Redesigning an antibody interface for a Xanthomonas VbhA family antitoxin

The surface that the binder covered on this Xanthomonas VbhA family antitoxin was mostly helical, with a patch of leucine and isoleucine side chains bordered by acidic and basic residues. The binder was an antibody Fv. All structures and binding outcomes here came from computation, with none measured experimentally.

Target sequence: MNANALHAANSAADDRLPAPKTEDELRERIGELESSIAAGEWEGVTYTPAMRDVLKRYALGEIGWSQLGKEIAAGD

Starting design: VH: EVQLQQSGAELVRAGSSVKMSCKASGYTFTNYVMNWVKQRPGQGLEWIGYINPFNGNAKYNEKFKGKTTLTVDKSSSTAYMQLRSLTSEDSAVYFCARAEDWLFDGILAYWGQGTTLTVSS VL: DISMTQGTSSLSARLGDRVTISCRASQDIDDGLNWYQQKPDGTVSLLIYYATILRSGVPSRFSGSGSGTDYSLTISTLEQEDIATYFCQQADDTPYTFGGGTKLEIK

Folding the sequences together gives this model.
Amino acid sequence: MNANALHAANSAADDRLPAPKTEDELRERIGELESSIAAGEWEGVTYTPAMRDVLKRYALGEIGWSQLGKEIAAGD
Amino acid sequence: EVQLQQSGAELVRAGSSVKMSCKASGYTFTNYVMNWVKQRPGQGLEWIGYINPFNGNAKYNEKFKGKTTLTVDKSSSTAYMQLRSLTSEDSAVYFCARAEDWLFDGILAYWGQGTTLTVSS
Amino acid sequence: DISMTQGTSSLSARLGDRVTISCRASQDIDDGLNWYQQKPDGTVSLLIYYATILRSGVPSRFSGSGSGTDYSLTISTLEQEDIATYFCQQADDTPYTFGGGTKLEIK
């Protein structure tokens, strides 16, 4: 395994949105989270302060949707 | 239109308590946390804490934990802050400020006009 | 606690000048930086949040920039109504904390 393959592997899982630049962008992401919760996509998950921090990180583009799903599924 | 109307100026003696109010209108009161901020004359701003009006749970800056109590009355859409054991250090303008959204509770999107507290010896 | 430092407590500038106000956090605040304006009558309003997001209704001459620990508020063309004190605030971690403020005067 060379440095290029390792670098590419680290990049390939990145589905983060850019840091939000407009009021509408941030509001849209918060609305998507509300809709996903209301639709039961994370049914049975207890939202704690730690889960709220995960939701904030998604909205800010620090983690992507895939990483958000993993952290919610981990539950701890 | 979102509005936060704060109670009038207070002149109180050291050692006593005071309770000030912040009446909210133009939005669903229980959907957003209410923050409180202190400003002493010629000084910067200090975050006191916030309260979630849905369940009444508050989070405090540790500096203010023994000094302040935050409460709400859902039926009147009013938030309250009580300060106890008043000293001259408590003389300040106190603001209520509503969070921007349900998720980001520290973005202070709407501010009341402030309540001036003067503590006399 | 995250401390916030505004490097200048007072600034004088002429109408039409470009003005930049700086703010530094004691640690990375992950763009969780807001800017507030306090007018001489005491009225406080949000100008910019998350470092760069312009609040609806705020004139486009205001902009925010920066990342990590270093942030700035810029007024591209200073107007009379911009006489105010400007505060930065981090909302990354509680307790939320403010900079000391920068009083902007027009000469």

Numbering ran sequentially along each chain, without an antibody scheme. At the start, the CDR-H3 loop laid heavy-chain W102, L103 and F104 across the hydrophobic patch, which included target L26, I30, L33, L55, A59 and L60. Light-chain Y49, I53, R55 and S56 gathered around target E23, while heavy-chain E100 formed a salt bridge with target R27.

1. The first round changed heavy-chain D to M at position 105 and light-chain L to V at position 54. The old residues grazed target K56 and E23, respectively. The variant came out far behind the starting design in the prediction, with no reliable pose. Such slight contacts did not explain so large a drop.

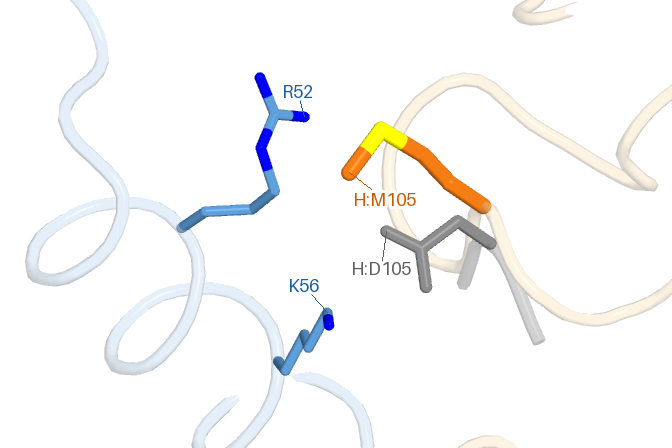
Heavy-chain D to M at position 105, with the old side chain gray, the new one orange, and target R52 and K56 blue. Each close-up shows one of several predicted models, with close polar atoms joined by dashes; some don't hold up in repeat predictions, and the text doesn't count them.

2. Heavy-chain L to F at position 103 was paired with light-chain I to L at position 53. The leucine had rested on target L55 and K56, and the isoleucine on target P20, T22, E23 and L26. In the prediction this pair fell far behind, and its placement was uncertain. An aromatic ring may have been too bulky against the helix, though either mutation could have been responsible.

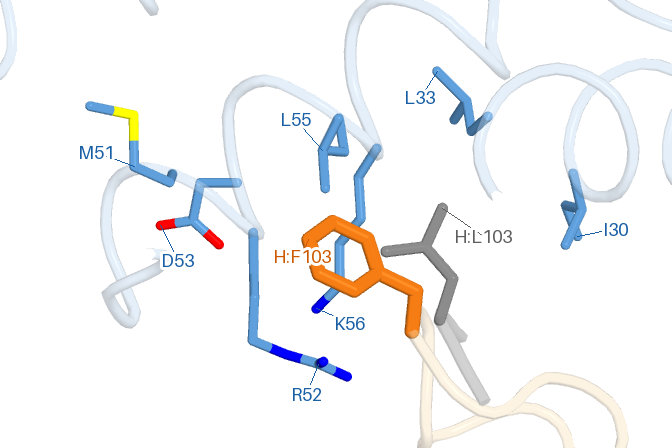
Heavy-chain L to F at position 103, overlaid on the earlier pose near target I30, L55 and K56.

3. Next came heavy-chain L to Y at position 103, beside target L55 and K56, and light-chain Y to H at position 49, where the framework tyrosine had hydrogen-bonded to target E23 and touched L26. The result came out far behind in the prediction. No dependable pose emerged, perhaps because a ring again crowded the leucine's site, or because the shorter histidine could not replace the tyrosine's contacts.

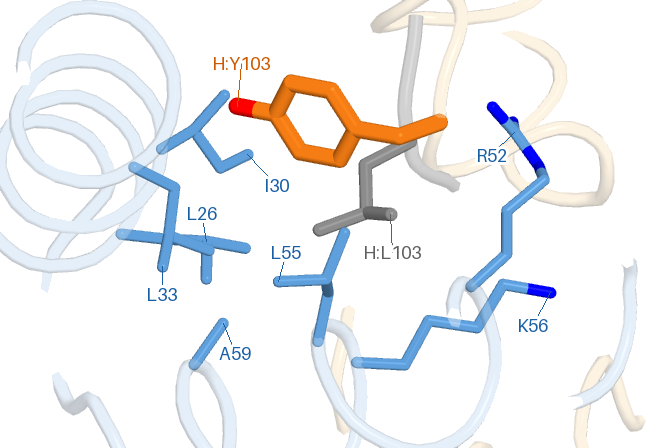
Heavy-chain L to Y at position 103, superimposed on the earlier pose beside target I30, L55 and K56.

4. Two light-chain mutations followed, Y to F at position 50 and S to K at position 56. The tyrosine had leaned on target L60, and the serine had a backbone hydrogen bond with target E23. The prediction put the variant about level with the running best, and it was not kept. Light-chain F50 touched target L26 and L60, and light-chain K56 formed a salt bridge with target D24. Heavy-chain F104 and light-chain I53 lost contact with target L26, so gains and losses may have cancelled.

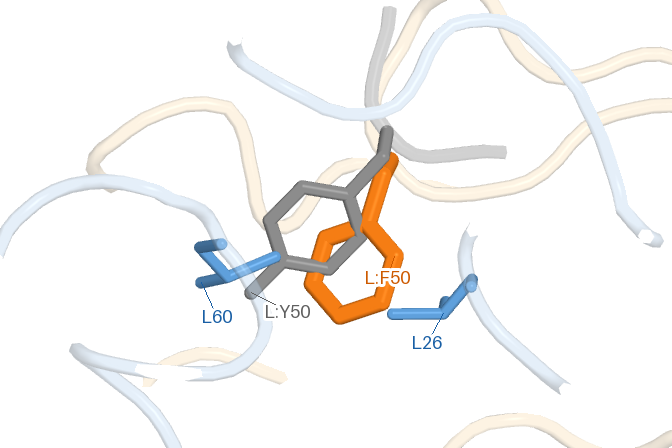
Light-chain Y to F at position 50, with target L26 and L60.

5. This round combined heavy-chain F to N at position 104 with light-chain Y to G at position 50. The phenylalanine had contacted target L26, I30, K56, A59 and L60, sharing the last with the tyrosine. The design landed far behind in the prediction and could not be placed with confidence. Trading both rings for a polar side chain and a glycine probably left the hydrophobic patch poorly covered.

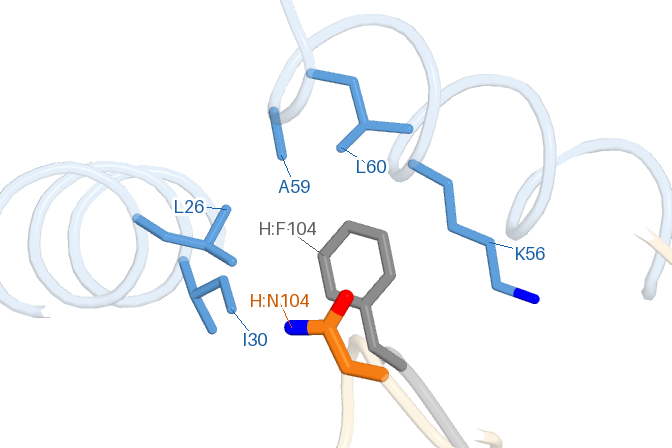
Heavy-chain F to N at position 104, overlaid on the earlier pose among target L26, I30, K56, A59 and L60.

6. Heavy-chain F to Y at position 104 altered the same hydrophobic site, while light-chain R to L at position 55 replaced a salt-bridge partner of target E23. Together they came out far behind in the prediction, without a trustworthy pose. Burying a hydroxyl among nonpolar groups is costly and could account for this, as could removing a positive charge beside the glutamate.

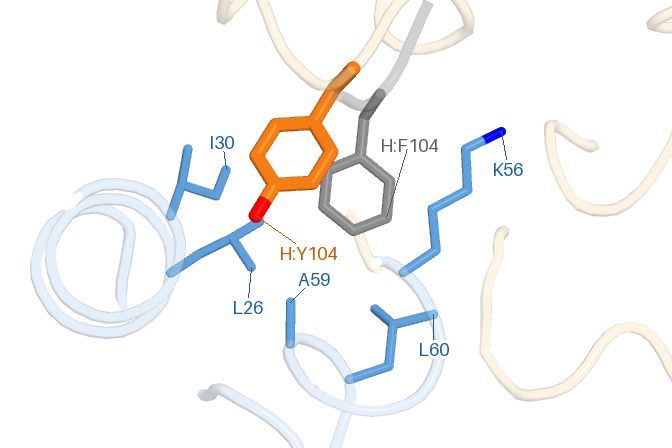
Heavy-chain F to Y at position 104, placed on the earlier pose with target L26, I30, A59 and L60.

7. The light chain received I to T at position 53 and S to E at position 56. The isoleucine had covered target P20, T22, E23 and L26, and the serine had its backbone bond with E23. The prediction left this variant far behind, its pose unresolved. Threonine offered less nonpolar surface and glutamate added charge near an acidic stretch, but their effects could not be separated.

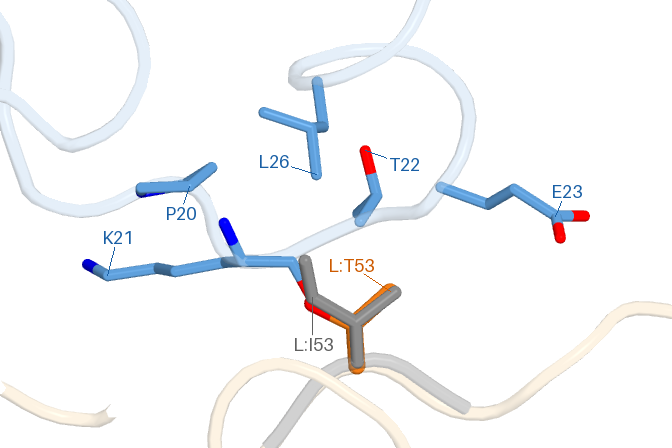
Light-chain I to T at position 53, overlaid on the earlier pose near target P20, T22, E23 and L26.

8. Three mutations came together: heavy-chain N to K at position 31, heavy-chain F to L at position 104, and light-chain G to H at position 32. Only the phenylalanine had made steady contacts, with target L26, I30, K56, A59 and L60. The trio came out ahead in the prediction and became the running best. In a shifted pose, heavy-chain K31 formed a salt bridge with target E34, while light-chain H32 lay against target K56 and E62 and hydrogen-bonded to R57 and E62. Heavy-chain L104 retained target I30 and K56, heavy-chain L103 gained target I30 and R52, and light-chain Y49 and I53 left target L26. New polar contacts at the rim plausibly outweighed the lost packing, although no single mutation could be credited.

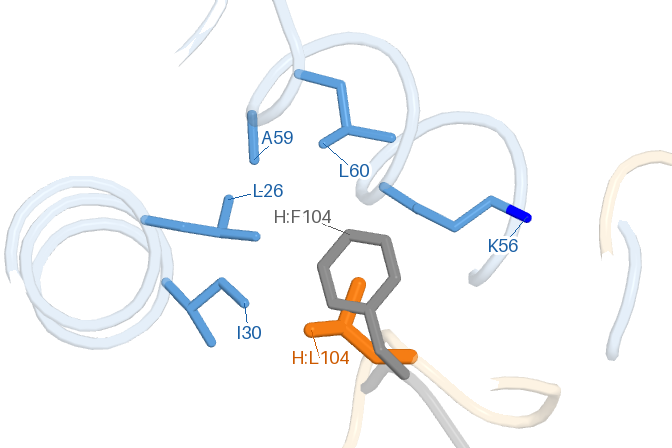
Heavy-chain F to L at position 104, with target L26, I30, K56, A59 and L60.

9. Heavy-chain Y to R at position 110 accompanied light-chain H to L at position 32. The tyrosine had only brushed target R27, whereas the histidine had engaged target K56, R57 and E62. This pair finished far behind the running best in the prediction, with no credible pose. Leucine could not supply the histidine's side-chain hydrogen bonds, and the arginine may have repelled target R27.

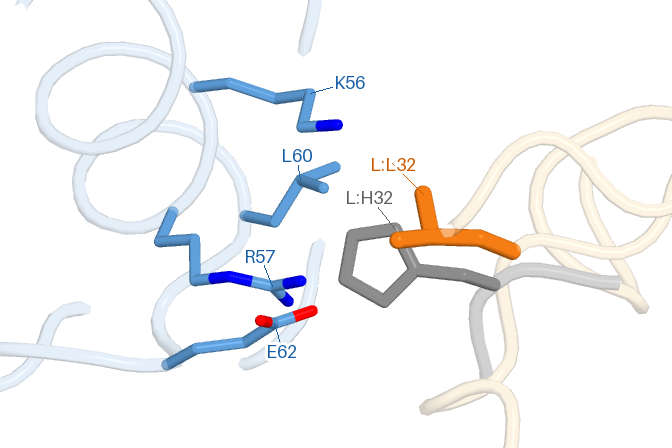
Light-chain H to L at position 32, with target K56, R57, L60 and E62.

10. The next mutations were light-chain D to Y at position 30 and S to D at position 56. The old aspartate had sat near the like-charged target E62, and the serine had bonded to target E23. The variant came out roughly even in the prediction and was set aside. Light-chain Y30 and D92 both reached target H7. Light-chain D56 kept the backbone bond and paired with target R27, a gain perhaps offset by the nearby negative charges of target E23 and D24.

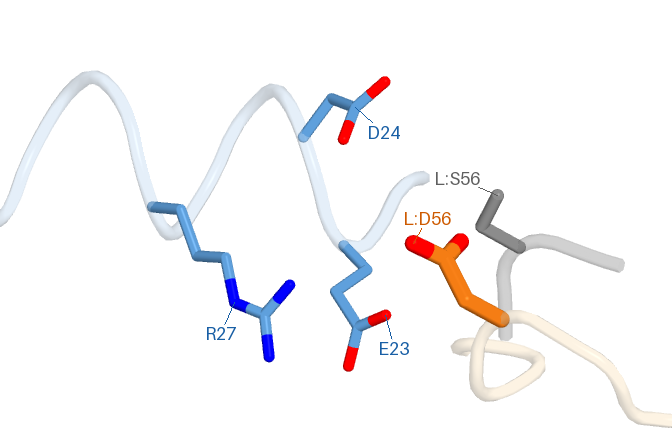
Light-chain S to D at position 56, with target E23, D24 and R27.

11. This round made heavy-chain K to Y at position 31, heavy-chain N to F at position 55, and light-chain D to T at position 30. The lysine had paired with target E34, the asparagine had no steady partner, and the aspartate lay near target E62. In the prediction the combination dropped far behind and had no reliable placement. Losing the salt bridge was one plausible cause.

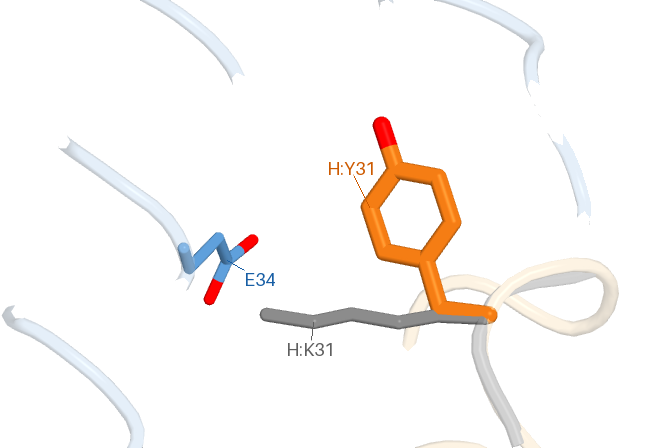
Heavy-chain K to Y at position 31, superimposed on the earlier pose beside target E34.

12. Heavy-chain K to Y at position 31 returned, now with light-chain S to R at position 56, replacing partners of target E34 and E23, respectively. The design came out far behind in the prediction, its pose uncertain. Two setbacks sharing the tyrosine strengthened the suspicion that the lysine mattered, though neither isolated it.

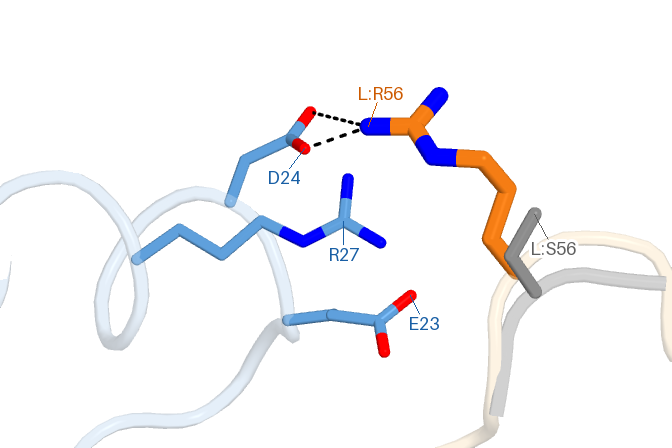
Light-chain S to R at position 56, with target E23, D24 and R27.

13. Light-chain T to A at position 52 was joined by light-chain A to D at position 91. The threonine had no lasting contact, and the old alanine just reached target K56. The prediction placed this design ahead, and both mutations entered the running best. Light-chain D91 made a salt bridge and a backbone hydrogen bond with target K56, which also gained a hydrogen bond from light-chain H32. Light-chain A52 made no steady contact. Better pairing of the target's lysine was a likely reason, but the mutations were not tested separately.

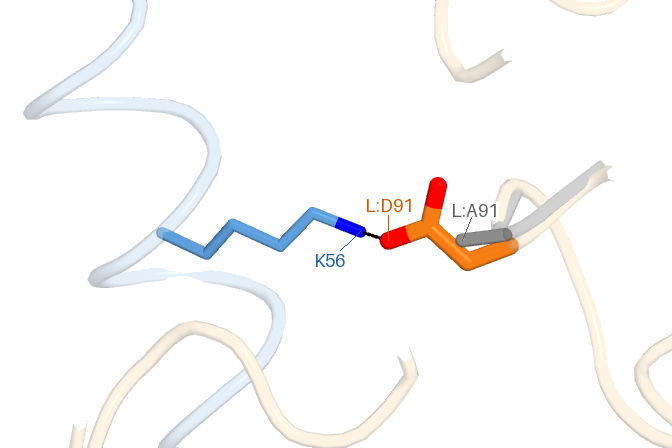
Light-chain A to D at position 91, with target K56.

14. The heavy chain received K to R at position 31 and Y to L at position 50. The lysine had paired with target E34, and the tyrosine had skimmed target P49 and R52. The variant came out behind in the prediction. Heavy-chain R31 preserved the salt bridge, heavy-chain L50 had no steady contact, and heavy-chain W102 gained a backbone hydrogen bond with target R52. These contacts offered no clear explanation.

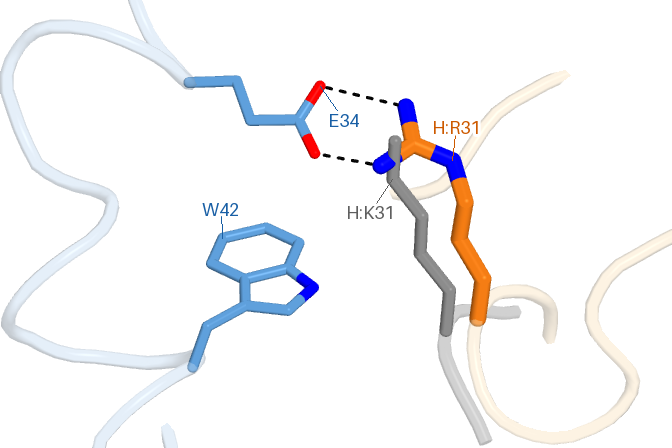
Heavy-chain K to R at position 31, with target E34 and W42.

15. Heavy-chain E to V at position 100 came with light-chain D to H at position 30. The glutamate had bridged to target R27 while lying near the acidic target E23, and the aspartate had grazed target E62. The prediction was about level, leaving the running best unchanged. Both new residues made only marginal contact. Heavy-chain W102 gained a backbone bond with target R52, and light-chain R55 paired with target E23 while approaching the like-charged target R27. Removing an attraction and a repulsion together may have balanced out.

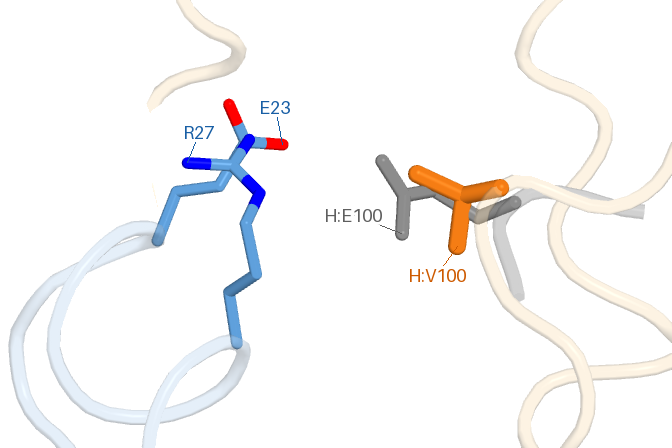
Heavy-chain E to V at position 100, with target E23 and R27.

16. This round tried heavy-chain D to W at position 105 and light-chain I to T at position 53. By now the aspartate formed a salt bridge with target R52, and the isoleucine rested on target T22 and E23. The pair ended far behind in the prediction, lacking a dependable pose. The lost charge pair, tryptophan's bulk or threonine's reduced packing could each have contributed.

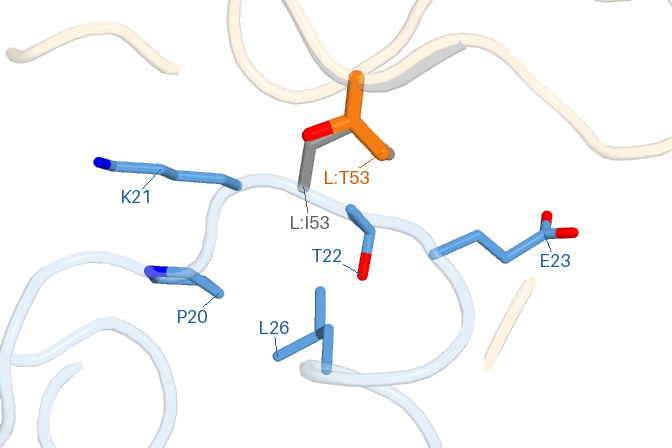
Light-chain I to T at position 53, placed on the earlier pose with target P20, T22, E23 and L26.

17. Heavy-chain L to I at position 103 was combined with light-chain L to V at position 54. The first leucine had contacted target I30, R52, L55 and K56, and the second had scarcely reached target E23. This variant came out ahead in the prediction and became the running best. Heavy-chain I103 kept target I30, L55 and K56, light-chain V54 remained peripheral, and heavy-chain D101 now lay near the like-charged target E34. The contacts did not explain the gain, though isoleucine's shape may have fitted better. The valine's presence here suggested that the first round's setback owed more to replacing heavy-chain D105.

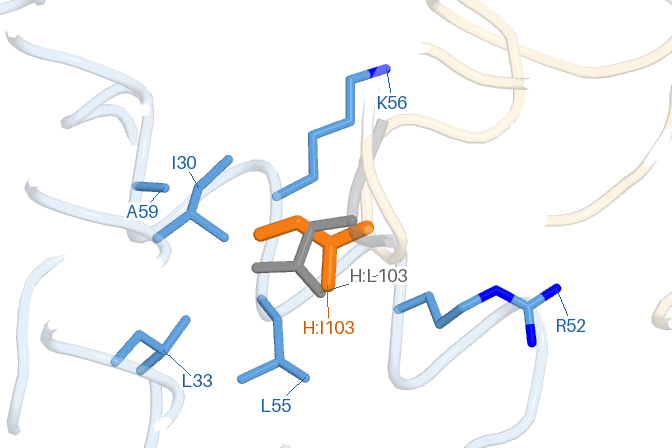
Heavy-chain L to I at position 103, with target I30, R52, L55 and K56.

18. Heavy-chain F to G at position 54 and D to P at position 105 followed. The phenylalanine had brushed target T46, and the aspartate had lain against target R52 in a salt bridge. The prediction put the design far behind, with no convincing pose. Proline removed the charge and may have distorted CDR-H3, while glycine may have loosened CDR-H2.

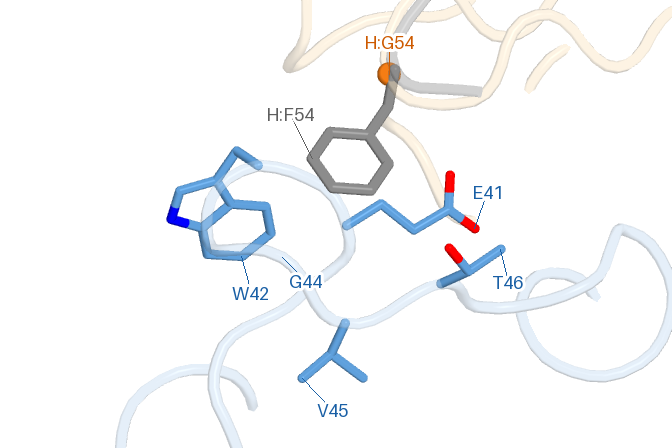
Heavy-chain F to G at position 54, overlaid on the earlier pose near target W42, V45 and T46.

The overall best was the design from round 17, which came out far ahead of the start in the prediction and had a confidently modelled interface. It carried heavy-chain K31, I103 and L104, together with light-chain H32, A52, V54 and D91.

Final design: VH: EVQLQQSGAELVRAGSSVKMSCKASGYTFTKYVMNWVKQRPGQGLEWIGYINPFNGNAKYNEKFKGKTTLTVDKSSSTAYMQLRSLTSEDSAVYFCARAEDWILDGILAYWGQGTTLTVSS VL: DISMTQGTSSLSARLGDRVTISCRASQDIDDHLNWYQQKPDGTVSLLIYYAAIVRSGVPSRFSGSGSGTDYSLTISTLEQEDIATYFCQQDDDTPYTFGGGTKLEIK

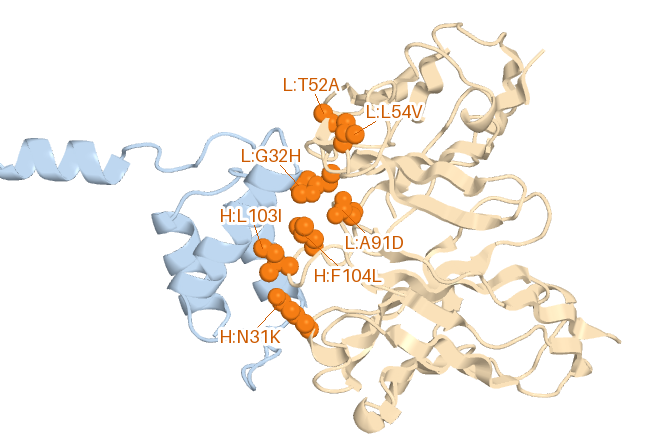
The final complex, with the target pale blue, the binder pale orange, and side chains differing from the start as orange spheres.

Against this target, the predictions favored a hydrophobic centre supplied by CDR-H3. Heavy-chain W102, never varied, lay against target I37, Y47, R52 and L55 and hydrogen-bonded to target E34. Branched aliphatic side chains at heavy-chain positions 103 and 104 covered target I30 and K56. Alongside them, light-chain Y50 covered target L60, while light-chain Y49 and I53 held the region around target E23.

At the rim, the predictions favored complementary polar partners: lysine at heavy-chain 31 for target E34, aspartate at heavy-chain 105 for target R52, aspartates at light-chain 91 and 92 for target K56 and R57, and histidine at light-chain 32 for target K56 and E62. Heavy-chain 100 and light-chain 30 and 56 tolerated some substitutions without a predicted gain.

The predictions disfavored designs with aromatic rings at heavy-chain 103, polar groups at heavy-chain 104 or threonine at light-chain 53, and those that gave up heavy-chain K31, heavy-chain D105 or light-chain H32. Because every round changed more than one residue, each of these preferences remained an inference about predicted binding.